Nanobody substitutions against an archaeal FeoA-like domain

The target is an archaeal ferrous iron transporter FeoA-like domain-containing protein, and the sequence used may be a single domain of it.

Target sequence: MKEKPIPLTQLPTNQRGKIISLDGGQGFKRRLRVMGIKEGQIIKIVTKQPFRGPITIAVFGCQMTLGRGMADKITVEVI

The binder is a 114-residue nanobody (VHH), numbered sequentially along its chain rather than by an antibody scheme.

Starting nanobody: QVQLVESGGGLVQAEGSLRLSCLVSGDISDNYLAGWYRQAPGKQREFVARITGEGRISYADSVRGRFTISKDNSKKTLYLQMGSLQPEDTAVYYCRLLNLGTYWGQGTQVTVSS

Predicted starting complex, target first:
């Protein structure tokens, strides 16, 4: 039985996840996809700032930073 | 370097209970994901329960309502309380920790007899 996916915010630093869903409206999803964040993509957590600060991820070797609110709406399967 | 040591396995009658412990030693952060997996003879290793550093918990459908995962950060210990055990729960149970790396324990045998 497959593990239940988790919000991106729960994926530990240096771990990788496969994006399963983007849990927002169409505008939110469109903005994320322009940034290269879409279902099926493999991402890695690079850093997490303290006190629920921003999370830096790597997608195809490019790094980007997401607020915890946005990251909470990204669901990943741990790989 | 992180090491995981499971304990608490054994032989128990159906409908019985066991509590598994996983002692975590070495350097860890609060940014982790920890859980229990099991492997029955001839089957693939399967997910049982998971807890994040922030305290979010997930269970496999087959154990929901019967098993409880918990942690004691001061003792660096992960627990699995297993209740209403059935012969189908017989397996080697493994502790796993994800932080900067991925770590597995050596496993503890749980055998449920009718």
């Amino acid at each position: 039985m497959k593990e239940k996916p988790i919000p991106l915010t729960q994926l530990p630093t240096n771990q990788r996840g496969k994006i399963i869903s983007l849990d927002g409206g169409q505008g939110f999803k469109r903005r994320l996809r322009v940034m290269g964040i879409k279902e099926g993509q493999i991402i890695k957590i690079v850093t997490k700032q303290p006190f629920r600060g921003p999370i830096t991820i790597a997608v195809f070797g490019c790094q980007m930073t997401l607020g915890r609110g946005m990251a909470d709406k990204i669901t990943v399967e741990v790989i | 370097q992180v090491q995981l040591v499971e304990s608490g396995g054994g032989l128990v009658q159906a409908e019985g209970s066991l509590r598994l412990s996983c002692l975590v030693s070495g350097d860890i952060s609060d940014n982790y994901l920890a859980g229990w997996y099991r492997q029955a003879p001839g089957k693939q290793r399967e997910f049982v329960a998971r807890i994040t550093g922030e305290g979010r918990i997930s269970y496999a459908d087959s154990v929901r309502g019967r098993f409880t995962i918990s942690k004691d950060n001061s003792k660096k210990t992960l627990y699995l309380q297993m209740g209403s055990l059935q012969p189908e729960d017989t397996a080697v149970y493994y502790c796993r920790l994800l932080n900067l790396g991925t770590y597995w324990g050596q496993g503890t045998q749980v055998t449920v007899s009718s």

All structures and binding outcomes here come from computation, not experiment.

The site runs along the target's N-terminal stretch, from loop residues E3 and K4 through helical Q10, P12 and T13 to strand residues N14 and Q15, with K48, R52 and R68 alongside. The starting nanobody meets E3 with framework Y37 and F47, CDR2 R50 and CDR3 R96. Its CDR1 covers P12, its CDR2 reaches Q10 and the target arginines, and its CDR3 follows T13 to Q15. Each design is built on and compared with the template, meaning the best sequence so far.

1. R56→E in CDR2 leaves predicted binding essentially unchanged. Glutamate rests against target Q10 as arginine does, and binder R50 picks up a contact with target I6. Reversing the charge makes so little difference that the positive charge at position 56 is probably not holding the complex together. The starting sequence remains the template.

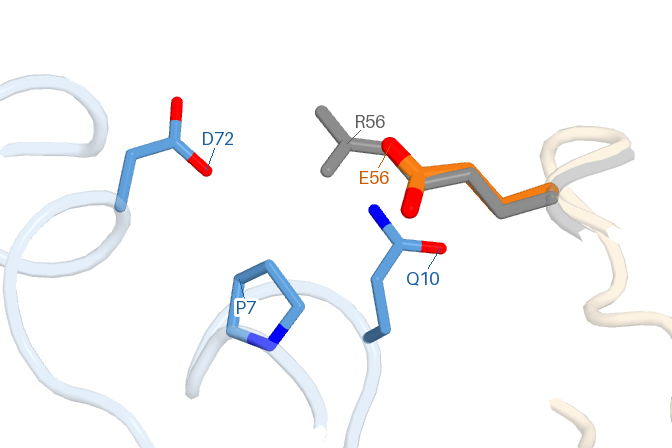
R56→E near target P7, Q10 and D72, with the old side chain in gray, the new one in orange and target residues in blue. Each close-up shows one of several predicted models, with close polar atoms joined by dashes; the text goes by what most predictions agree on, which may be fewer bonds.

2. E54→T in CDR2 together with L100→D in CDR3 is expected to reduce affinity. In the template, E54 hydrogen-bonds to target Q10 and forms salt bridges with target R52 and R68, while L100 lies against T13 and bonds to N14 through its backbone. Threonine is short and neutral, and aspartate replaces a hydrophobic surface with a charge. Either could be responsible, since no reliable complex is modelled, and neither is kept.

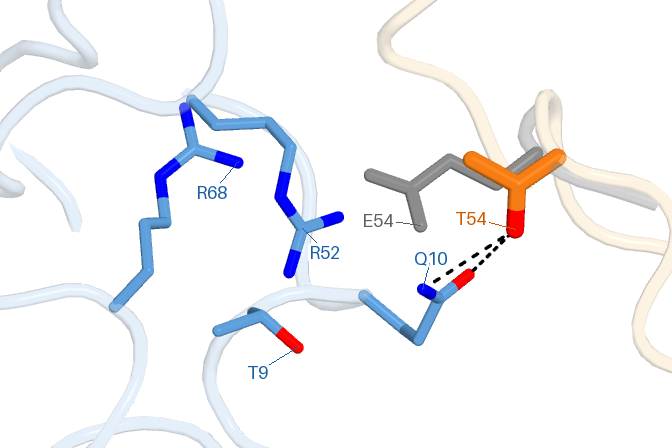
E54→T with target T9, Q10, R52 and R68.

3. With R56→V in CDR2 and L98→F in CDR3, predicted binding is reduced. The original residues touch target Q10 and Q15, respectively, but the variant's placement is too uncertain to assign new contacts. A rigid aromatic ring may fit poorly where leucine sits, though the branched valine could also contribute. The template stands.

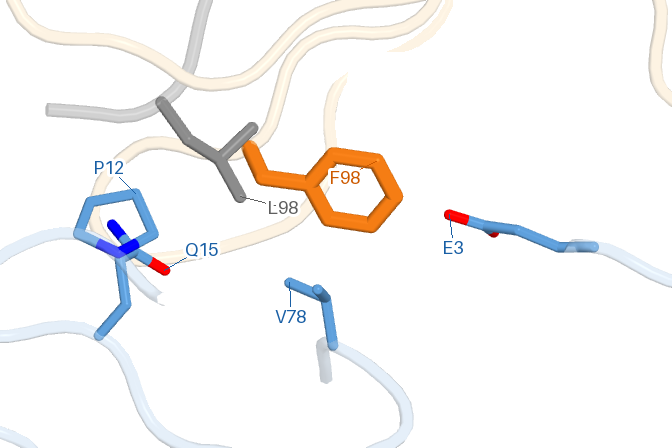
L98→F with target E3, P12, Q15 and V78.

4. Combining N31→G in CDR1 with R50→S in CDR2 is expected to reduce affinity sharply. N31 sits against target P12 and K48 and hydrogen-bonds to T13 and K48. R50 pairs with target E3 and bonds to the backbone of K4. Glycine has no side chain and serine lacks arginine's reach and charge, so support is probably lost in separate parts of the site. The model finds no dependable binding mode, and the pair is dropped.

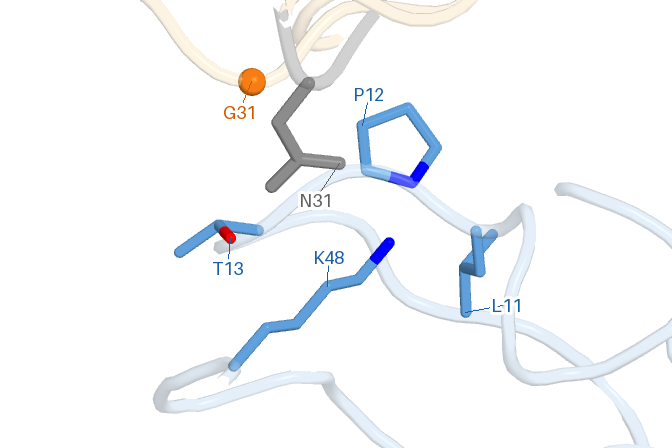
N31→G with target L11, P12, T13 and K48.

5. N31→W in CDR1 and E54→Y in CDR2 give a large drop in predicted binding. Both put bulky aromatics in polar surroundings: tryptophan where asparagine bonds to target T13 and K48, and tyrosine where a carboxylate meets target R52 and R68. Crowding and lost charge pairing are plausible causes, but the docking is uncertain and the effects cannot be separated. Neither is carried forward.

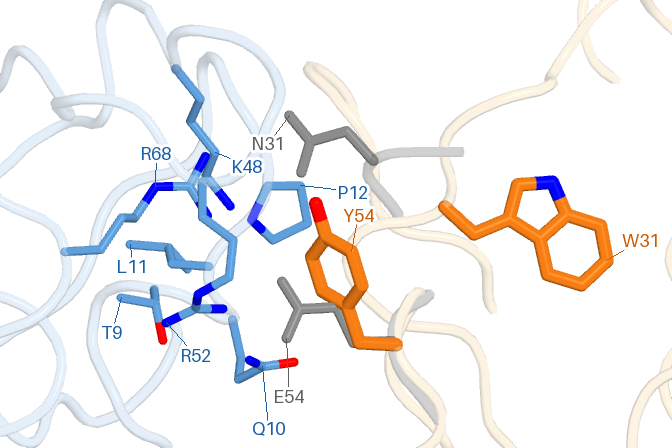
E54→Y and N31→W laid onto the template's pose, with target Q10, P12, K48, R52 and R68.

6. R96→N alone, in CDR3, is expected to reduce affinity greatly. The template's arginine forms a salt bridge with target E3, which the shorter, uncharged asparagine cannot reproduce, and the variant has no well-defined position on the target. As a single substitution, it points directly to position 96 and suggests that this salt bridge matters. R96 stays.

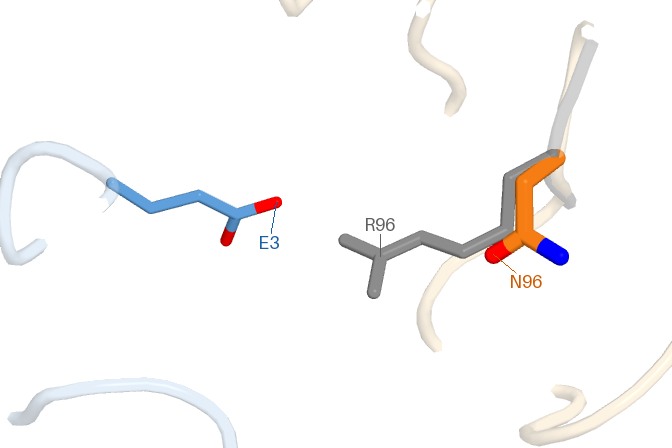
R96→N laid onto the template's pose, with target E3.

7. S58→D in CDR2 improves predicted binding. Serine makes no consistent contact with the target, and aspartate only grazes I6. The clearer change is at binder R50, which now lies against target K4 and hydrogen-bonds to the backbone of P5. The new carboxylate may help orient R50, and a negative charge should suit the neighbourhood of K4. This design becomes the template.

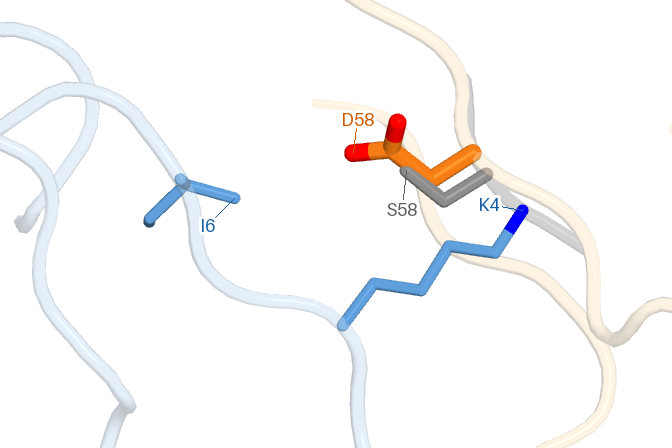
S58→D with target K4 and I6.

8. The CDR3 pair R96→G and L98→S leaves predicted binding much reduced. It removes the arginine that pairs with target E3 and trims the leucine beside Q15 to a small polar group. No trustworthy complex emerges. Design 6 suggests that losing R96 could be enough, so little is learned about serine at 98. The template is unchanged.

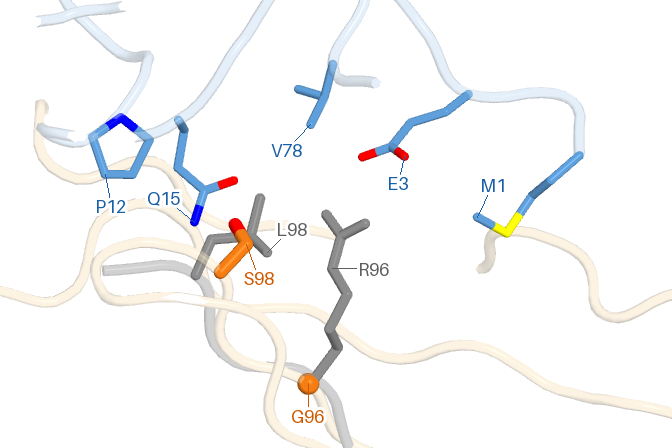
L98→S and R96→G laid onto the template's pose, with target M1, E3, P12, Q15 and V78.

9. L98→E by itself, in CDR3, is expected to cause a steep loss of affinity. Leucine packs against target Q15, close to the nonpolar P12 and V78. The variant cannot be placed reliably, but glutamate here would probably shed water without gaining a positive partner. Together with designs 3 and 8, this is consistent with a preference for a medium-sized hydrophobic side chain. L98 is retained.

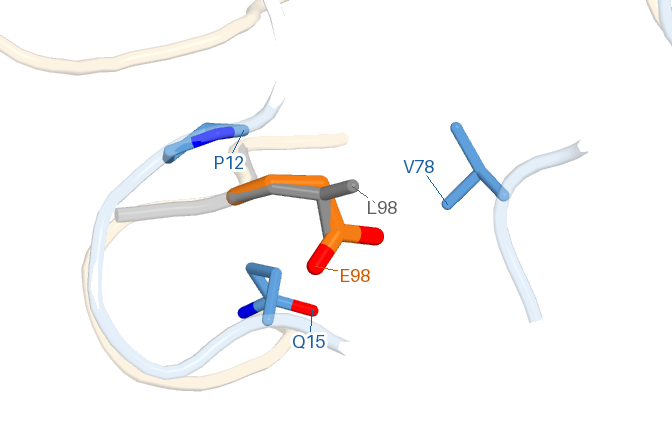
L98→E laid onto the template's pose, with target P12, Q15 and V78.

10. Predicted binding is greatly improved by R56→S in CDR2. Arginine lies against target P7 and Q10, whereas serine only brushes Q10, and the contacts shift elsewhere. In the binder's framework, R45 gains a backbone-to-backbone hydrogen bond with target K2, and E46 gains packing and a salt bridge with the same lysine. Binder R50 loses its salt bridge to E3 and its packing on K4, and binder T52 loses its hydrogen bond to Q10.

A small polar residue may let the nanobody settle closer to the target's N-terminus. Charge removal alone seems an unlikely explanation, given the neutral result with glutamate, although that design lacked D58. Valine was tried only alongside L98→F. The new template carries S56 and D58.

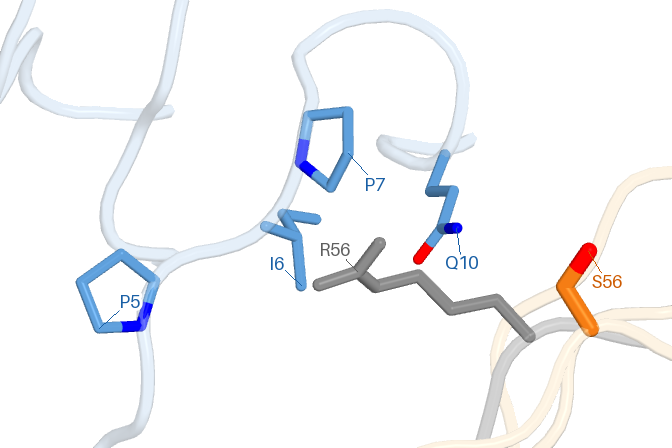
R56→S with target P5, I6, P7 and Q10.

11. R96→T in CDR3 is expected to reduce affinity severely. Threonine can neither reach as far as arginine nor balance the charge of target E3, and the modelled complex becomes unreliable. With R50 no longer paired to E3, R96 appears to be that glutamate's remaining charged partner. The substitution is not kept.

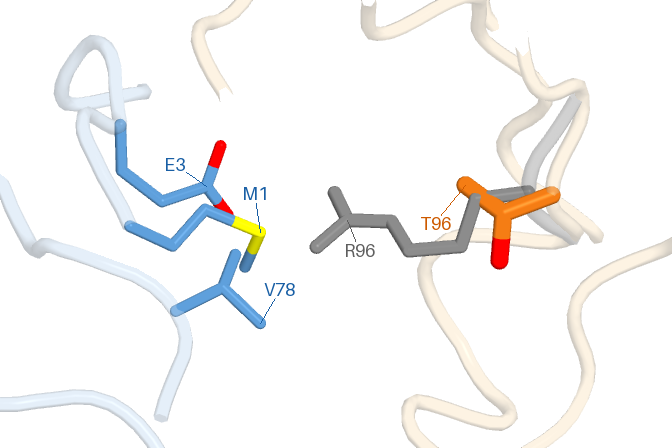
R96→T laid onto the template's pose, with target M1, E3 and V78.

12. For T52→K in CDR2 with L100→I in CDR3, predicted binding falls substantially. Binder T52 packs against target Q10, and lysine would bring length and positive charge toward a region that already holds target arginines. Isoleucine branches close to the backbone and might disturb the bond that residue 100 makes with target N14. Without a dependable structure, neither explanation can be singled out. The template stays as it is.

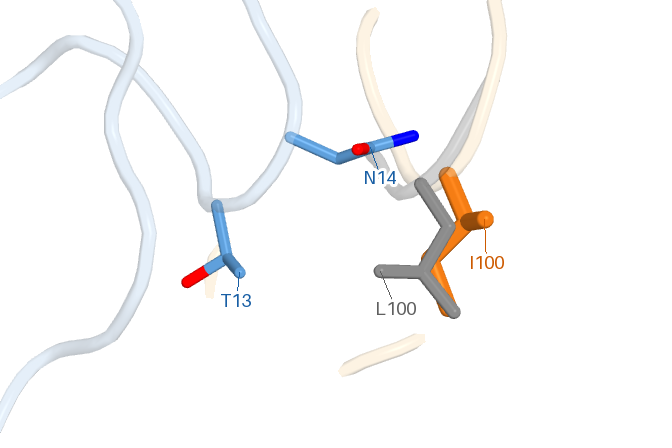
L100→I laid onto the template's pose, with target T13 and N14.

13. R96→K in CDR3 is expected to reduce affinity strongly. Lysine preserves the positive charge but makes no stable contact with the target. The salt bridge to E3 disappears, as does the hydrogen bond between binder T102 and target Q15. Charge alone therefore seems insufficient, and arginine's longer reach and flat, hydrogen-bonding guanidinium group are probably needed. R96 remains in the template.

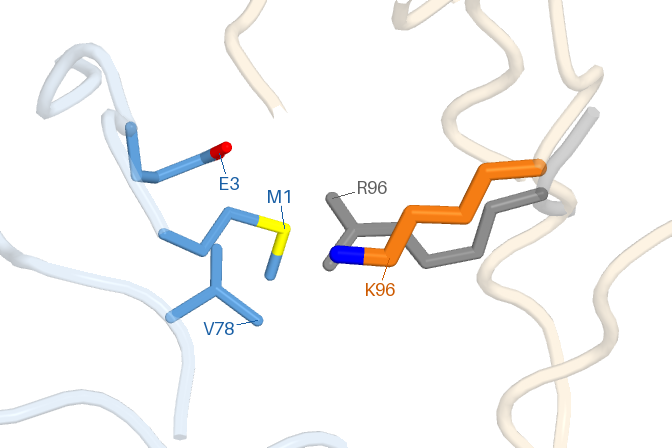
R96→K with target M1, E3 and V78.

14. With Y59→N in CDR2, predicted binding is about the same. Both residues hydrogen-bond to target K4 through their own backbone, which likely explains why the aromatic ring can go at little cost. The template keeps Y59.

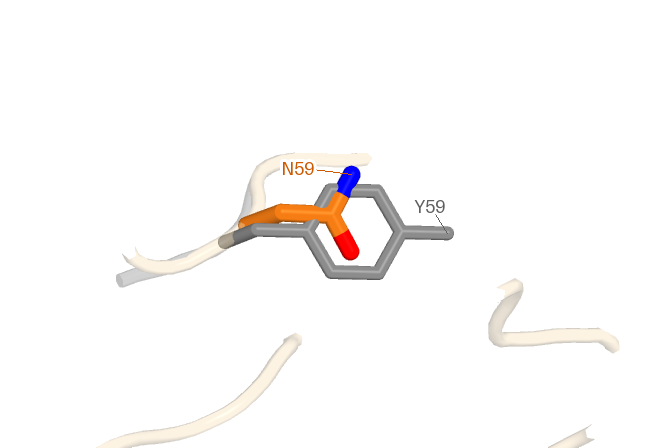
Y59→N, with no target residue close enough to be drawn.

15. R96→S in CDR3 brings a large decrease in predicted binding. Serine's short hydroxyl side chain cannot replace the salt bridge to target E3, and no convincing binding mode is found. The result matches those for asparagine, threonine and lysine at this position, and the substitution is discarded.

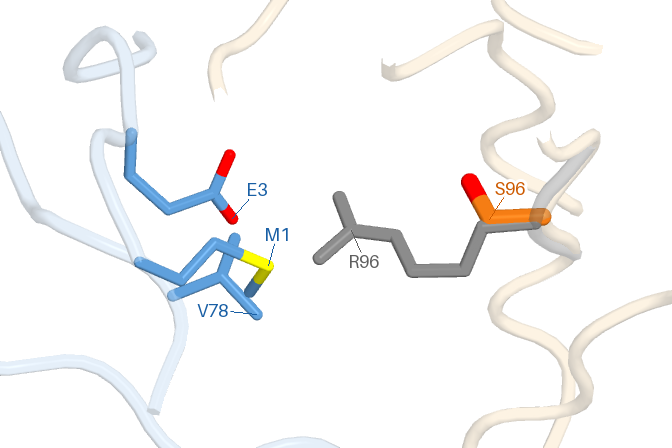
R96→S laid onto the template's pose, with target M1, E3 and V78.

16. G53→D in CDR2 plus N99→S in CDR3 is expected to enhance affinity. Position 53 has no lasting target contact before or after, and S99 keeps the backbone hydrogen bond that N99 makes to target Q15. Elsewhere, binder N31 gains a hydrogen bond to the backbone of T13, and E54 regains a salt bridge with target R52. The effect may come from small shifts in the loops, but the contacts do not show which substitution is responsible. Both are carried forward.

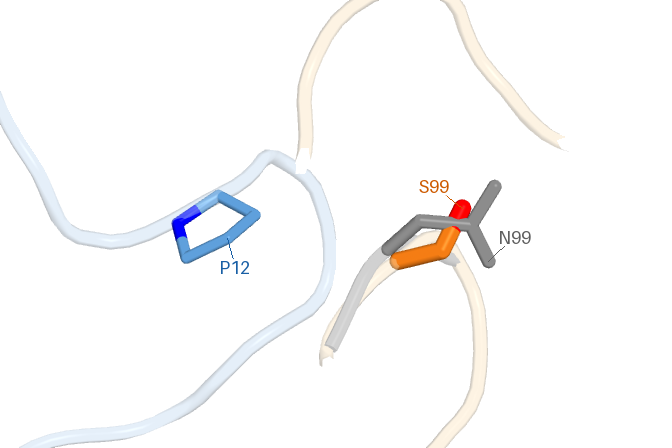
N99→S with target P12.

Design 16 is the best overall. It carries G53→D, R56→S, S58→D and N99→S, its interface is modelled with confidence, and its predicted binding is far better than that of the starting nanobody.

Final nanobody: QVQLVESGGGLVQAEGSLRLSCLVSGDISDNYLAGWYRQAPGKQREFVARITDEGSIDYADSVRGRFTISKDNSKKTLYLQMGSLQPEDTAVYYCRLLSLGTYWGQGTQVTVSS

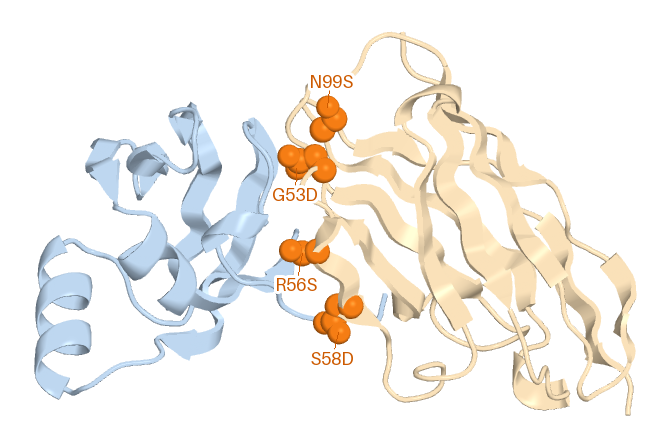
The final complex, with the target in pale blue, the binder in pale orange and side chains that differ from the start as orange spheres.

Against this target, the predictions most clearly favor arginine at binder position 96, paired with target E3, and leucine at 98, packed among P12, Q15 and V78. Binder residues 99 to 101 hold N14 and Q15 through their backbone, with the polar T102 also bonding to Q15. Framework residues 44 to 47 lie along the target's N-terminus, Y37 bonds to E3, and R50 bonds to the backbone of K4 and P5.

In CDR2, the predictions favor a small polar serine at 56 and aspartate at 58, which forms a salt bridge with target K4 in the final model. Position 59 tolerates a side-chain change, while D53 and S99 are supported only as a pair. The models also favor keeping polar N31 by T13 and K48, compact T52 by Q10, acidic E54 by target R52, and L100, though these were changed only in combinations.

The predictions argue against replacing R96, even with lysine, and against an acidic residue at 98. With less certainty, they also disfavor bulky aromatics at 31, 54 and 98, and shrinking N31 and R50 together.